# Mutations in a minibinder against Spiroplasma nitrogen regulatory protein P-II

The binder covers a surface of Spiroplasma nitrogen regulatory protein P-II made up of a polar helix face, several strands that mix charged and nonpolar side chains, and a loop that joins one strand in a proline- and phenylalanine-bearing patch. The 93-residue binder meets this surface with three helices and the loop between the first two.

Target sequence: MLVKEKSNLLVVYLESGEDIEQQIQNIVREYKLIDAKITGYGYLQRMEYGVLAQVDPFFLSKILKEGLVTVTNINGLVDNRESSIMINAVDDKFERHQGRLISGIVVNSFNIILEIYKTE

Starting binder sequence: GEEEKREALVEEAAFEIRLYQYVVDDRESAEIFIKYAKILVENGDKKTKKRYKEAIKRIHRAFTWFVKQNPEDKELKRLKKELDKIVKEIEAN

This is the structural model for those sequences.
């Protein structure tokens, strides 16, 4: 993982084998982030995510995609030191994979921007 | 030191709780959540337990429903009993 600091932005470059959620947690710890916006895109070889299954009671169904996906977009927040990420992806069969990210193992590259919000 | 190991264990447990806090509809996910919820409640300080109390109670409600949908699954009932103990402990603190 490579991190570049640019004003209130962290530009993050993940490498093959790194997990998106684990590396964001490492950044939150290392840079003592409290609140931030998360955006990004890249490529994964494995993706675990949740999709809303029921409202009452409220829960998500877990889906595991083993294989190559192109992630066109992640959007998320670090809220009081905790990340939460929604992911939009398409696989090599052109099937969609969208939901709340649980795990994403990078292949080749994945680029993330953390926009840090200063708090008083 | 032992305190640093405890803090790392609690941090890992909090991370896993956050990842799995909404997923109930399979045994593996429930096992992961229950494992780390137990670690957090047994090793976390009062502030940490307060922070994750609502997540644990939310999954408890949803998992209770899921167990009812699978009345013949003895393993889900065992996991439910474990989760009941964790909820009682976190509500007491």

All structures here are computed, and every effect on binding is a prediction from them, not a measurement. Each mutant is built on the best design so far and compared with it. Mutations always refer to the binder.

## p.Phe15Lys

The p.Phe15Lys mutation is predicted to be deleterious. Phe15, in binder helix 1, lies against target Glu21, Gln22 and Gln25. Lysine hydrogen-bonds to Gln22 and still meets Gln25 but leaves Glu21, while binder Arg18 loses its hydrogen bond to Gln25. A flat ring probably covers this helix face better than a flexible chain.

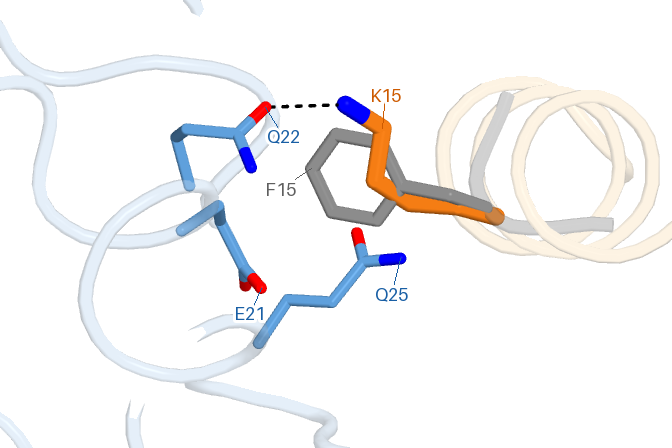
The p.Phe15Lys site with target Glu21, Gln22 and Gln25; close-ups show the old side chain in gray, the new one in orange and target residues in blue. Only one of the repeated predictions is pictured each time, with dashes for its possible hydrogen bonds; the discussion ignores those that don't recur across predictions.

## p.Arg61Tyr

The p.Arg61Tyr mutation is expected to enhance affinity. Arg61, in binder helix 3, has no stable contact with the target, whereas tyrosine hydrogen-bonds to target Asp56 and rests on Pro57. Binder Arg18 also gains packing against target Ser83. Tyrosine seems suited to this target loop, offering a ring to the proline and a hydroxyl to the carboxylate. This mutant becomes the best design so far.

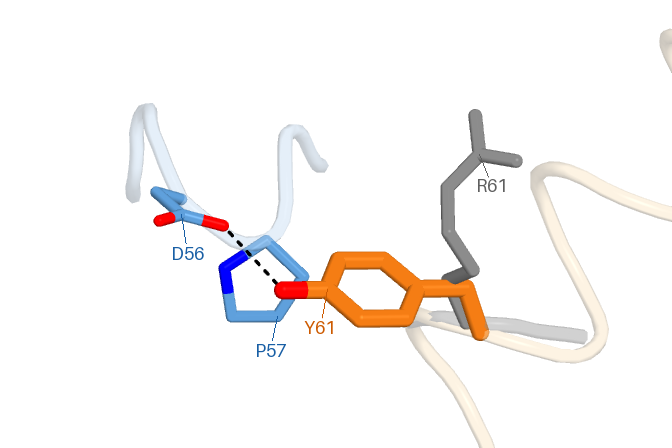
The p.Arg61Tyr site with target Asp56 and Pro57.

## p.Val23Arg

With p.Val23Arg, the design ranks far worse. Val23, in the binder loop, rests against target Lys62. The mutant cannot be placed reliably on the target, so its contacts are unknown. A positive charge near target Lys62 and Arg100 is a plausible cause.

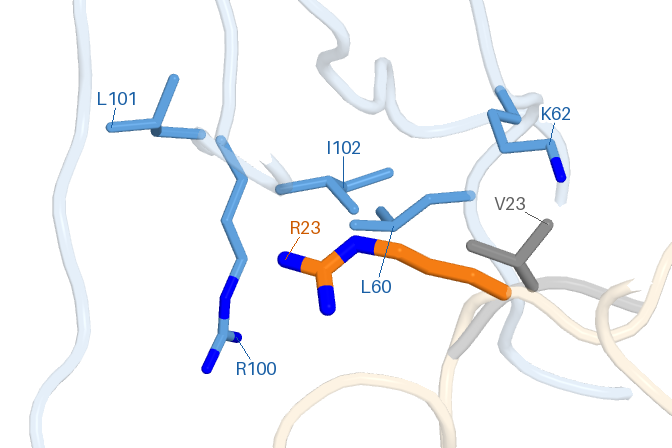
The p.Val23Arg site with target Leu60, Lys62, Arg100, Leu101 and Ile102.

## p.Tyr20Glu and p.Glu28Leu

Together, p.Tyr20Glu and p.Glu28Leu give a large predicted loss. Tyr20, in binder helix 1, hydrogen-bonds to target Glu48 and covers Ile102; Glu28, in helix 2, forms a salt bridge with target Lys62. The mutant's binding mode is uncertain. Glutamate could repel Glu48 and leucine cannot pair with a charge, but their effects are not separable.

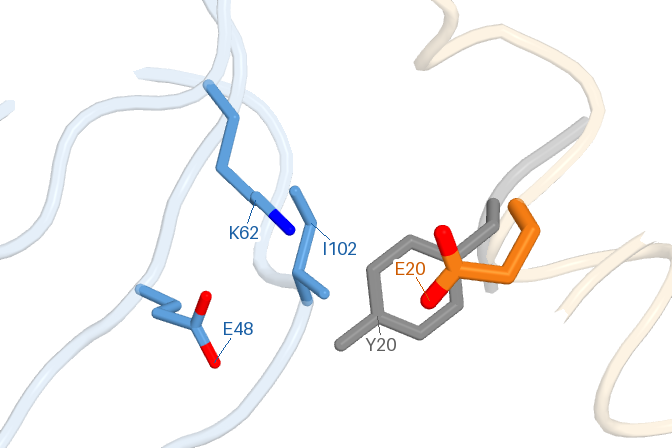
The p.Tyr20Glu site with target Glu48, Lys62 and Ile102.

## p.Glu28Ser and p.Ala62Leu

Combining p.Glu28Ser with p.Ala62Leu is predicted to diminish binding. Serine reduces the salt bridge with target Lys62 to a hydrogen bond. In binder helix 3, leucine keeps alanine's contact with target Pro57 and adds Phe58. However, binder Tyr61 loses its bond to target Asp56, and binder Arg18 and Tyr52 lose packing on target Ser83 and Glu82, respectively. Either the lost charge pair or the added bulk could be responsible.

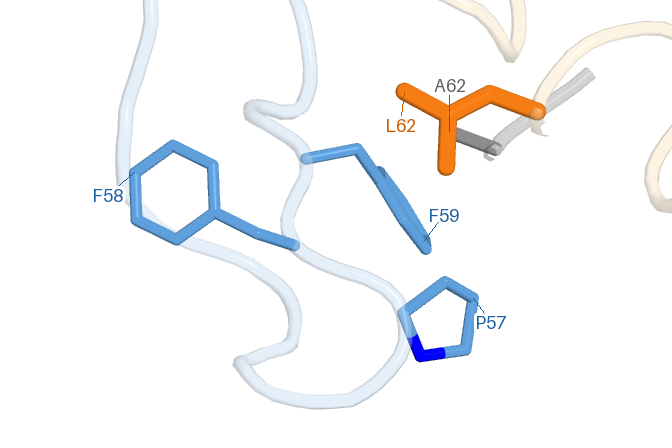
The p.Ala62Leu site with target Pro57, Phe58 and Phe59.

## p.Arg18Asp and p.Tyr61Leu

The mutant carrying p.Arg18Asp and p.Tyr61Leu ranks far worse. In the best design so far, Arg18 of binder helix 1 forms a salt bridge with target Glu21 and also engages Gln25, Glu82, Ser83 and Arg100. No dependable model of the mutant complex emerges. Aspartate would put a negative charge near target glutamates, and leucine lacks the hydroxyl that binder Tyr61 offers target Asp56; both may contribute.

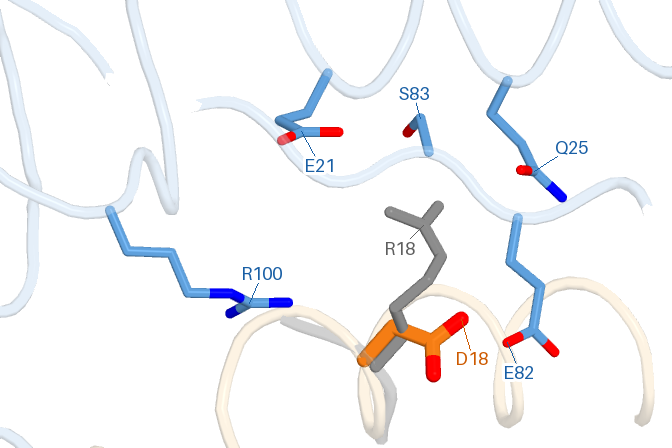
The p.Arg18Asp variant laid onto the earlier design's pose, with target Glu21, Gln25, Glu82, Ser83 and Arg100.

## p.Phe15Thr

The p.Phe15Thr mutation is expected to reduce affinity. Where phenylalanine spans target Glu21, Gln22 and Gln25, the short threonine only grazes Gln25. As with lysine, the likely cost is reduced coverage of the target helix.

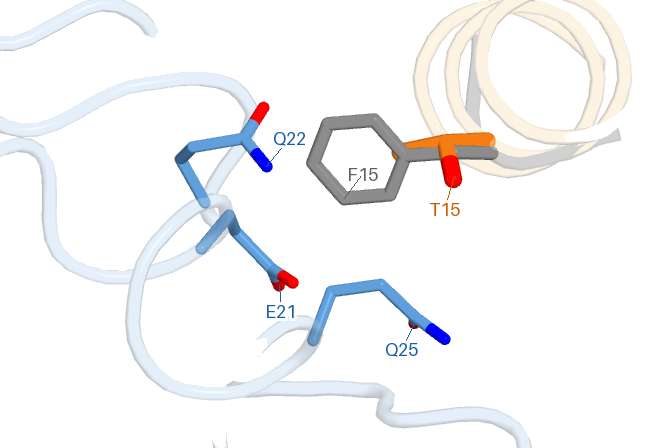
The p.Phe15Thr site with target Glu21, Gln22 and Gln25.

## p.Ala62Lys

The p.Ala62Lys mutation brings a predicted loss. The new lysine lies against target Phe59, giving up alanine's contact with Pro57. Further away, binder Arg18 loses its salt bridge to target Glu21 and its hydrogen bonds to Ser83. This suggests that a long side chain here shifts how the binder sits.

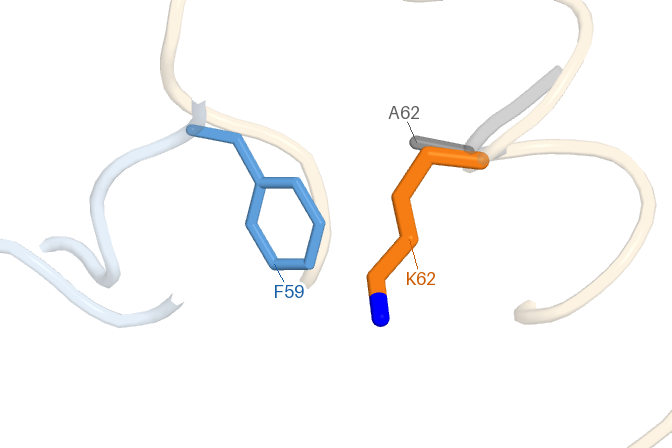
The p.Ala62Lys site with target Phe59, the old binder laid onto the new pose.

## p.Ala62Tyr

The p.Ala62Tyr mutation is predicted to be strongly deleterious. Tyrosine keeps the contact with target Pro57, packs against Phe58 and hydrogen-bonds to its backbone, and the binder loop gains contacts with target Leu60 and Lys62. Yet binder Arg18 loses packing on target Ser83, as do binder Arg51 and Tyr52 on target Glu82. As with leucine and lysine, bulk here appears to disturb another part of the interface.

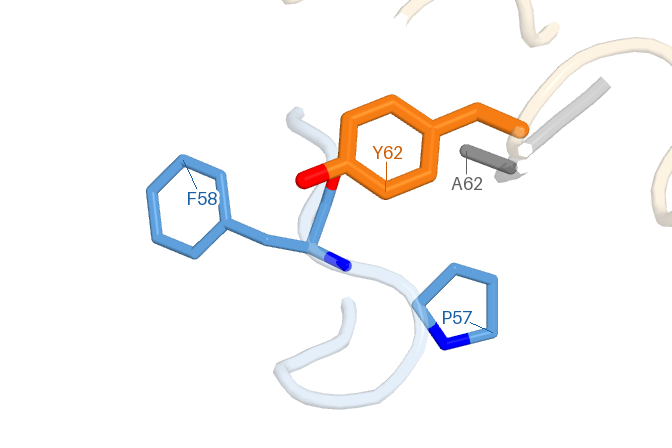
The p.Ala62Tyr site with target Pro57 and Phe58.

## p.Tyr22Arg and p.Asp25Glu

Paired in the binder loop, p.Tyr22Arg and p.Asp25Glu are expected to reduce affinity sharply. Tyr22 packs against target Phe58, Leu60 and Arg100 and shares a backbone hydrogen bond with Leu60. Arginine preserves the Phe58 and Leu60 contacts but brings a like charge close to Arg100. Glutamate retains aspartate's contact with target Phe59 and hydrogen bond to Ser61, though not its packing on Ser61. Repulsion is a reasonable explanation, but neither mutation is tested alone.

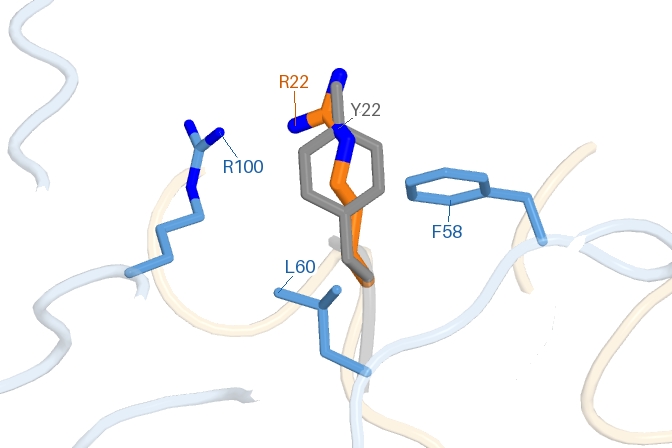
The p.Tyr22Arg site with target Phe58, Leu60 and Arg100.

## p.Val23Phe and p.Gln69Lys

The combination of p.Val23Phe and p.Gln69Lys is predicted to be neutral and is not retained. Phenylalanine extends valine's contact with target Lys62 to Gly50, Leu60, Ser61 and Ile102, while binder Asp25 loses packing on Ser61. Position 69, in binder helix 3, has no lasting target contact with either residue. Position 23 evidently has room for a ring, which suggests that size alone does not explain the arginine result.

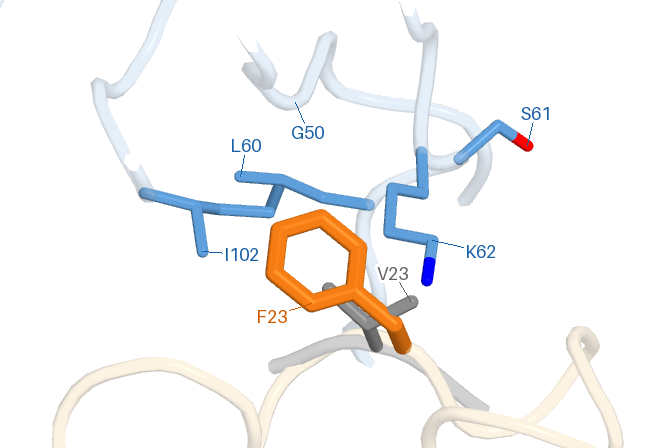
The p.Val23Phe site with target Gly50, Leu60, Ser61, Lys62 and Ile102.

## p.Glu12Lys and p.Ile59Phe

Together, p.Glu12Lys and p.Ile59Phe are predicted to boost binding. The positions lie in binder helices 1 and 3, and neither makes a steady target contact before or after mutation. Binder Glu11 gains a hydrogen bond to target Gln25. Any effect is presumably indirect, and the contacts do not show which mutation matters. Both join Tyr61 in the new best design so far.

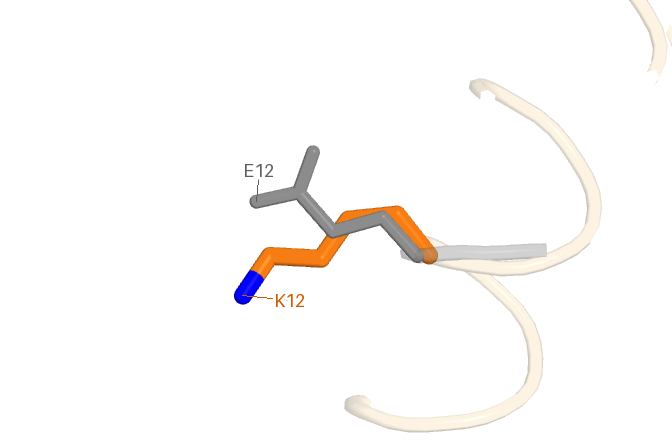
The p.Glu12Lys site, with no target residue close enough to be drawn.

## p.Tyr22Trp

The p.Tyr22Trp mutant ranks about the same, so tyrosine stays. Tryptophan reproduces the packing on target Phe58, Leu60 and Arg100 and the backbone bond to Leu60. The larger ring system seems to fit without adding anything.

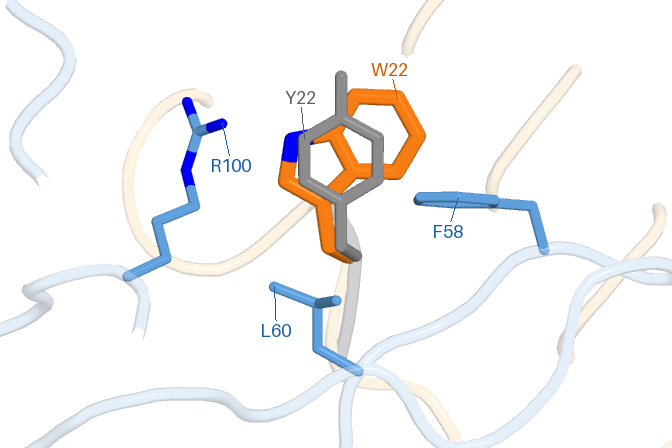
The p.Tyr22Trp site with target Phe58, Leu60 and Arg100.

## p.Phe15Tyr and p.Tyr52Asn

Introducing p.Phe15Tyr with p.Tyr52Asn produces a large predicted loss. Tyr15 hydrogen-bonds to the backbone of target Gln22 and meets Gln25, but no longer packs on Glu21 or Gln22. In binder helix 3, asparagine gives up Tyr52's hydrogen bond and packing with target Glu82, probably for lack of reach. Binder Glu11 and Tyr20 lose their bonds to target Gln25 and Glu48, and binder Val23 leaves target Lys62. The loss cannot be assigned to one mutation.

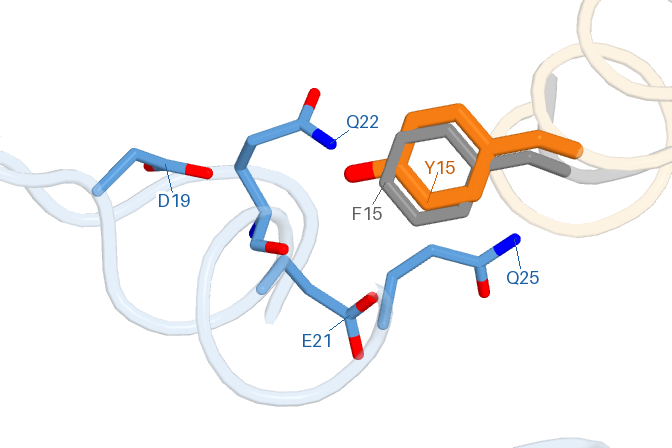
The p.Phe15Tyr site with target Asp19, Glu21, Gln22 and Gln25.

## p.Val24Tyr and p.Ala62Met

The p.Val24Tyr and p.Ala62Met pair is predicted to diminish binding greatly. Tyrosine in the binder loop meets target Phe59 as valine does, and methionine meets target Pro57 as alanine does. Binder Tyr22 leaves target Arg100, binder Asp25 loses its bond to target Ser61, and binder Glu11 trades its salt bridge with target Arg29 for simple packing. Crowding would fit the other position 62 mutants, although Tyr24 may also contribute.

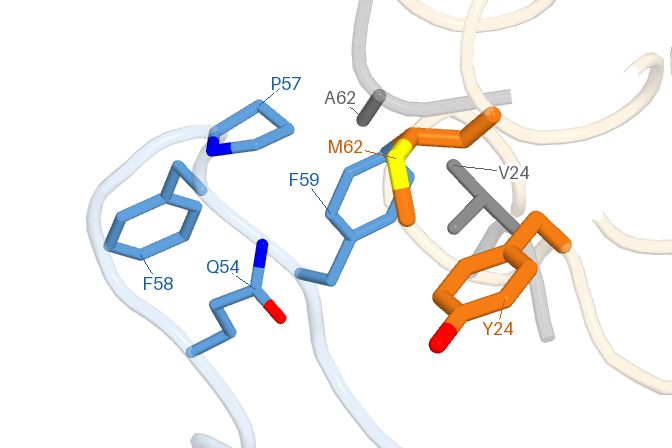
The p.Ala62Met and p.Val24Tyr sites with target Gln54, Pro57, Phe58 and Phe59.

## p.Tyr22Phe

No appreciable change in affinity is expected from p.Tyr22Phe, which is not carried forward. Phenylalanine maintains tyrosine's contacts with target Phe58, Leu60 and Arg100, including the backbone bond. The hydroxyl therefore appears dispensable.

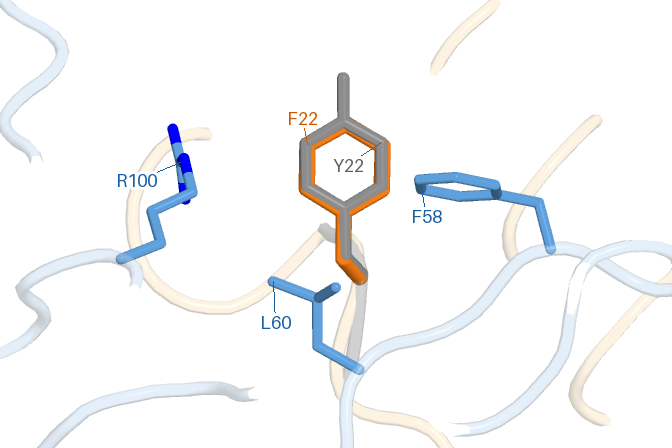
The p.Tyr22Phe site with target Phe58, Leu60 and Arg100.

## p.Leu19Asn and p.Asp25Gly

With p.Leu19Asn and p.Asp25Gly, the design ranks far worse. Leu19, in binder helix 1, packs against target Glu21 and Ile102, which the polar asparagine only brushes. Glycine removes Asp25's contacts with target Phe59 and Ser61. Elsewhere, binder Glu11, Tyr20 and Asp26 gain packing, but Glu11 loses its bond to target Gln25 and binder Tyr52 its packing on target Glu82. Both mutations strip side-chain contacts, so either could account for the result.

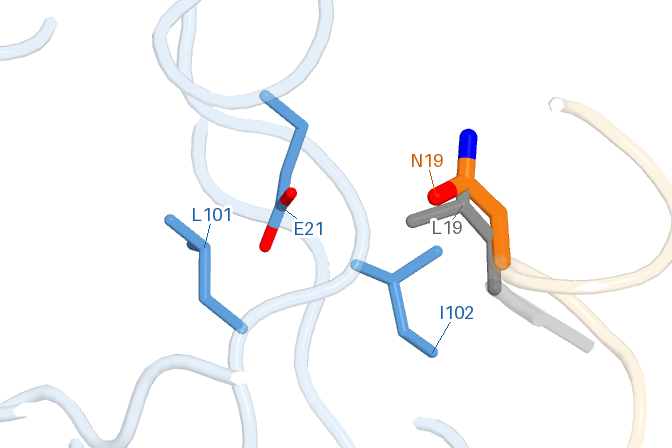
The p.Leu19Asn site with target Glu21, Leu101 and Ile102.

## p.Tyr22Val

The p.Tyr22Val mutation is predicted to be deleterious. Valine keeps the packing on target Phe58 and Leu60 and the backbone bond, but does not reach Arg100. Binder Glu11 also loses its bond to target Gln25. Since tyrosine, tryptophan and phenylalanine perform alike, an aromatic face against Arg100 is probably what valine lacks.

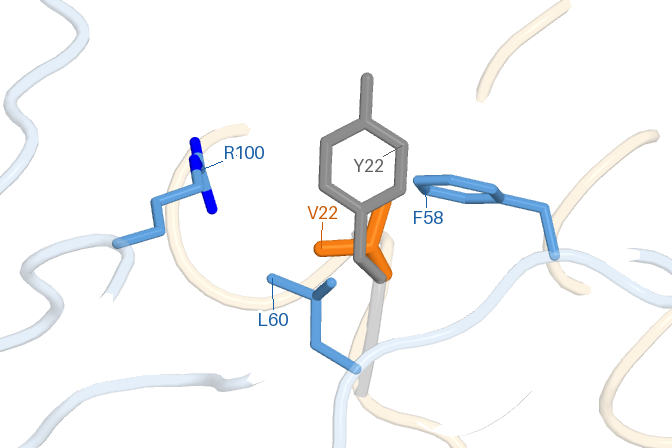
The p.Tyr22Val site with target Phe58, Leu60 and Arg100.

## p.Val24Glu

The p.Val24Glu mutation is expected to reduce affinity. Valine packs against target Phe59, whereas glutamate makes only glancing contact with Phe58 and Phe59. Binder Val23 and Asp26 gain some packing, but binder Asp25 loses its hold on target Ser61 and binder Glu11 its bond to target Gln25. A carboxylate is likely a poor partner for this aromatic patch.

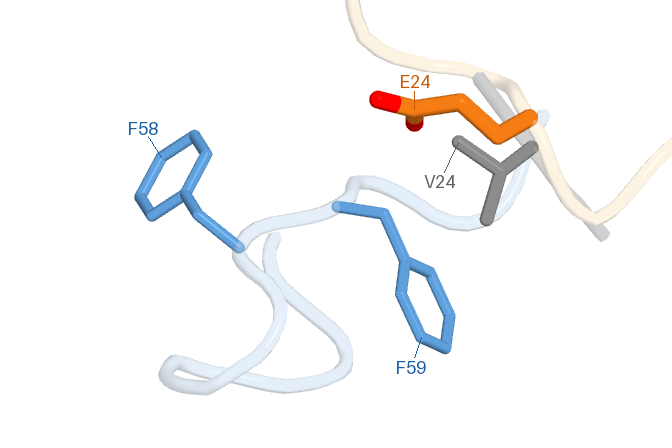
The p.Val24Glu site with target Phe58 and Phe59.

## The final design

The best design overall carries p.Arg61Tyr, p.Glu12Lys and p.Ile59Phe. It ranks far better than the starting binder, and its interface is modeled with confidence.

Final binder sequence: GEEEKREALVEKAAFEIRLYQYVVDDRESAEIFIKYAKILVENGDKKTKKRYKEAIKRFHYAFTWFVKQNPEDKELKRLKKELDKIVKEIEAN

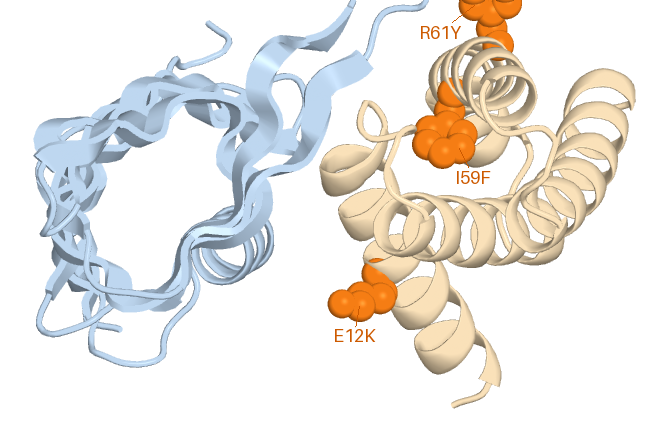
The whole final complex, with the target in pale blue, the binder in pale orange and side chains that differ from the start as orange spheres.

## What the predictions favor

Around the target's Asp56 to Phe59 segment, the predictions favor a tyrosine at binder position 61 to meet Asp56 and Pro57, and a small alanine at 62, where every larger residue tried comes with a predicted loss. Binder Trp65 also covers this patch but is not varied.

In the binder loop, they favor an aromatic residue at 22, reaching target Phe58, Leu60 and Arg100, and nonpolar residues at 23 and 24. Against the target helix, phenylalanine at binder position 15 is preferred to lysine or threonine.

Mutants with paired changes give more tentative support for keeping binder Leu19 and Tyr20 on target Ile102, binder Asp25 on target Ser61, and binder Arg18 and Tyr52 near target Glu82. Binder Lys12 and Phe59 are favored as a pair, for reasons that remain unclear.

The features to avoid are positive charge near target Lys62 and Arg100, negative charge against target Phe59 and possibly Glu48, and bulk that adds local contacts while disturbing the rest of the interface.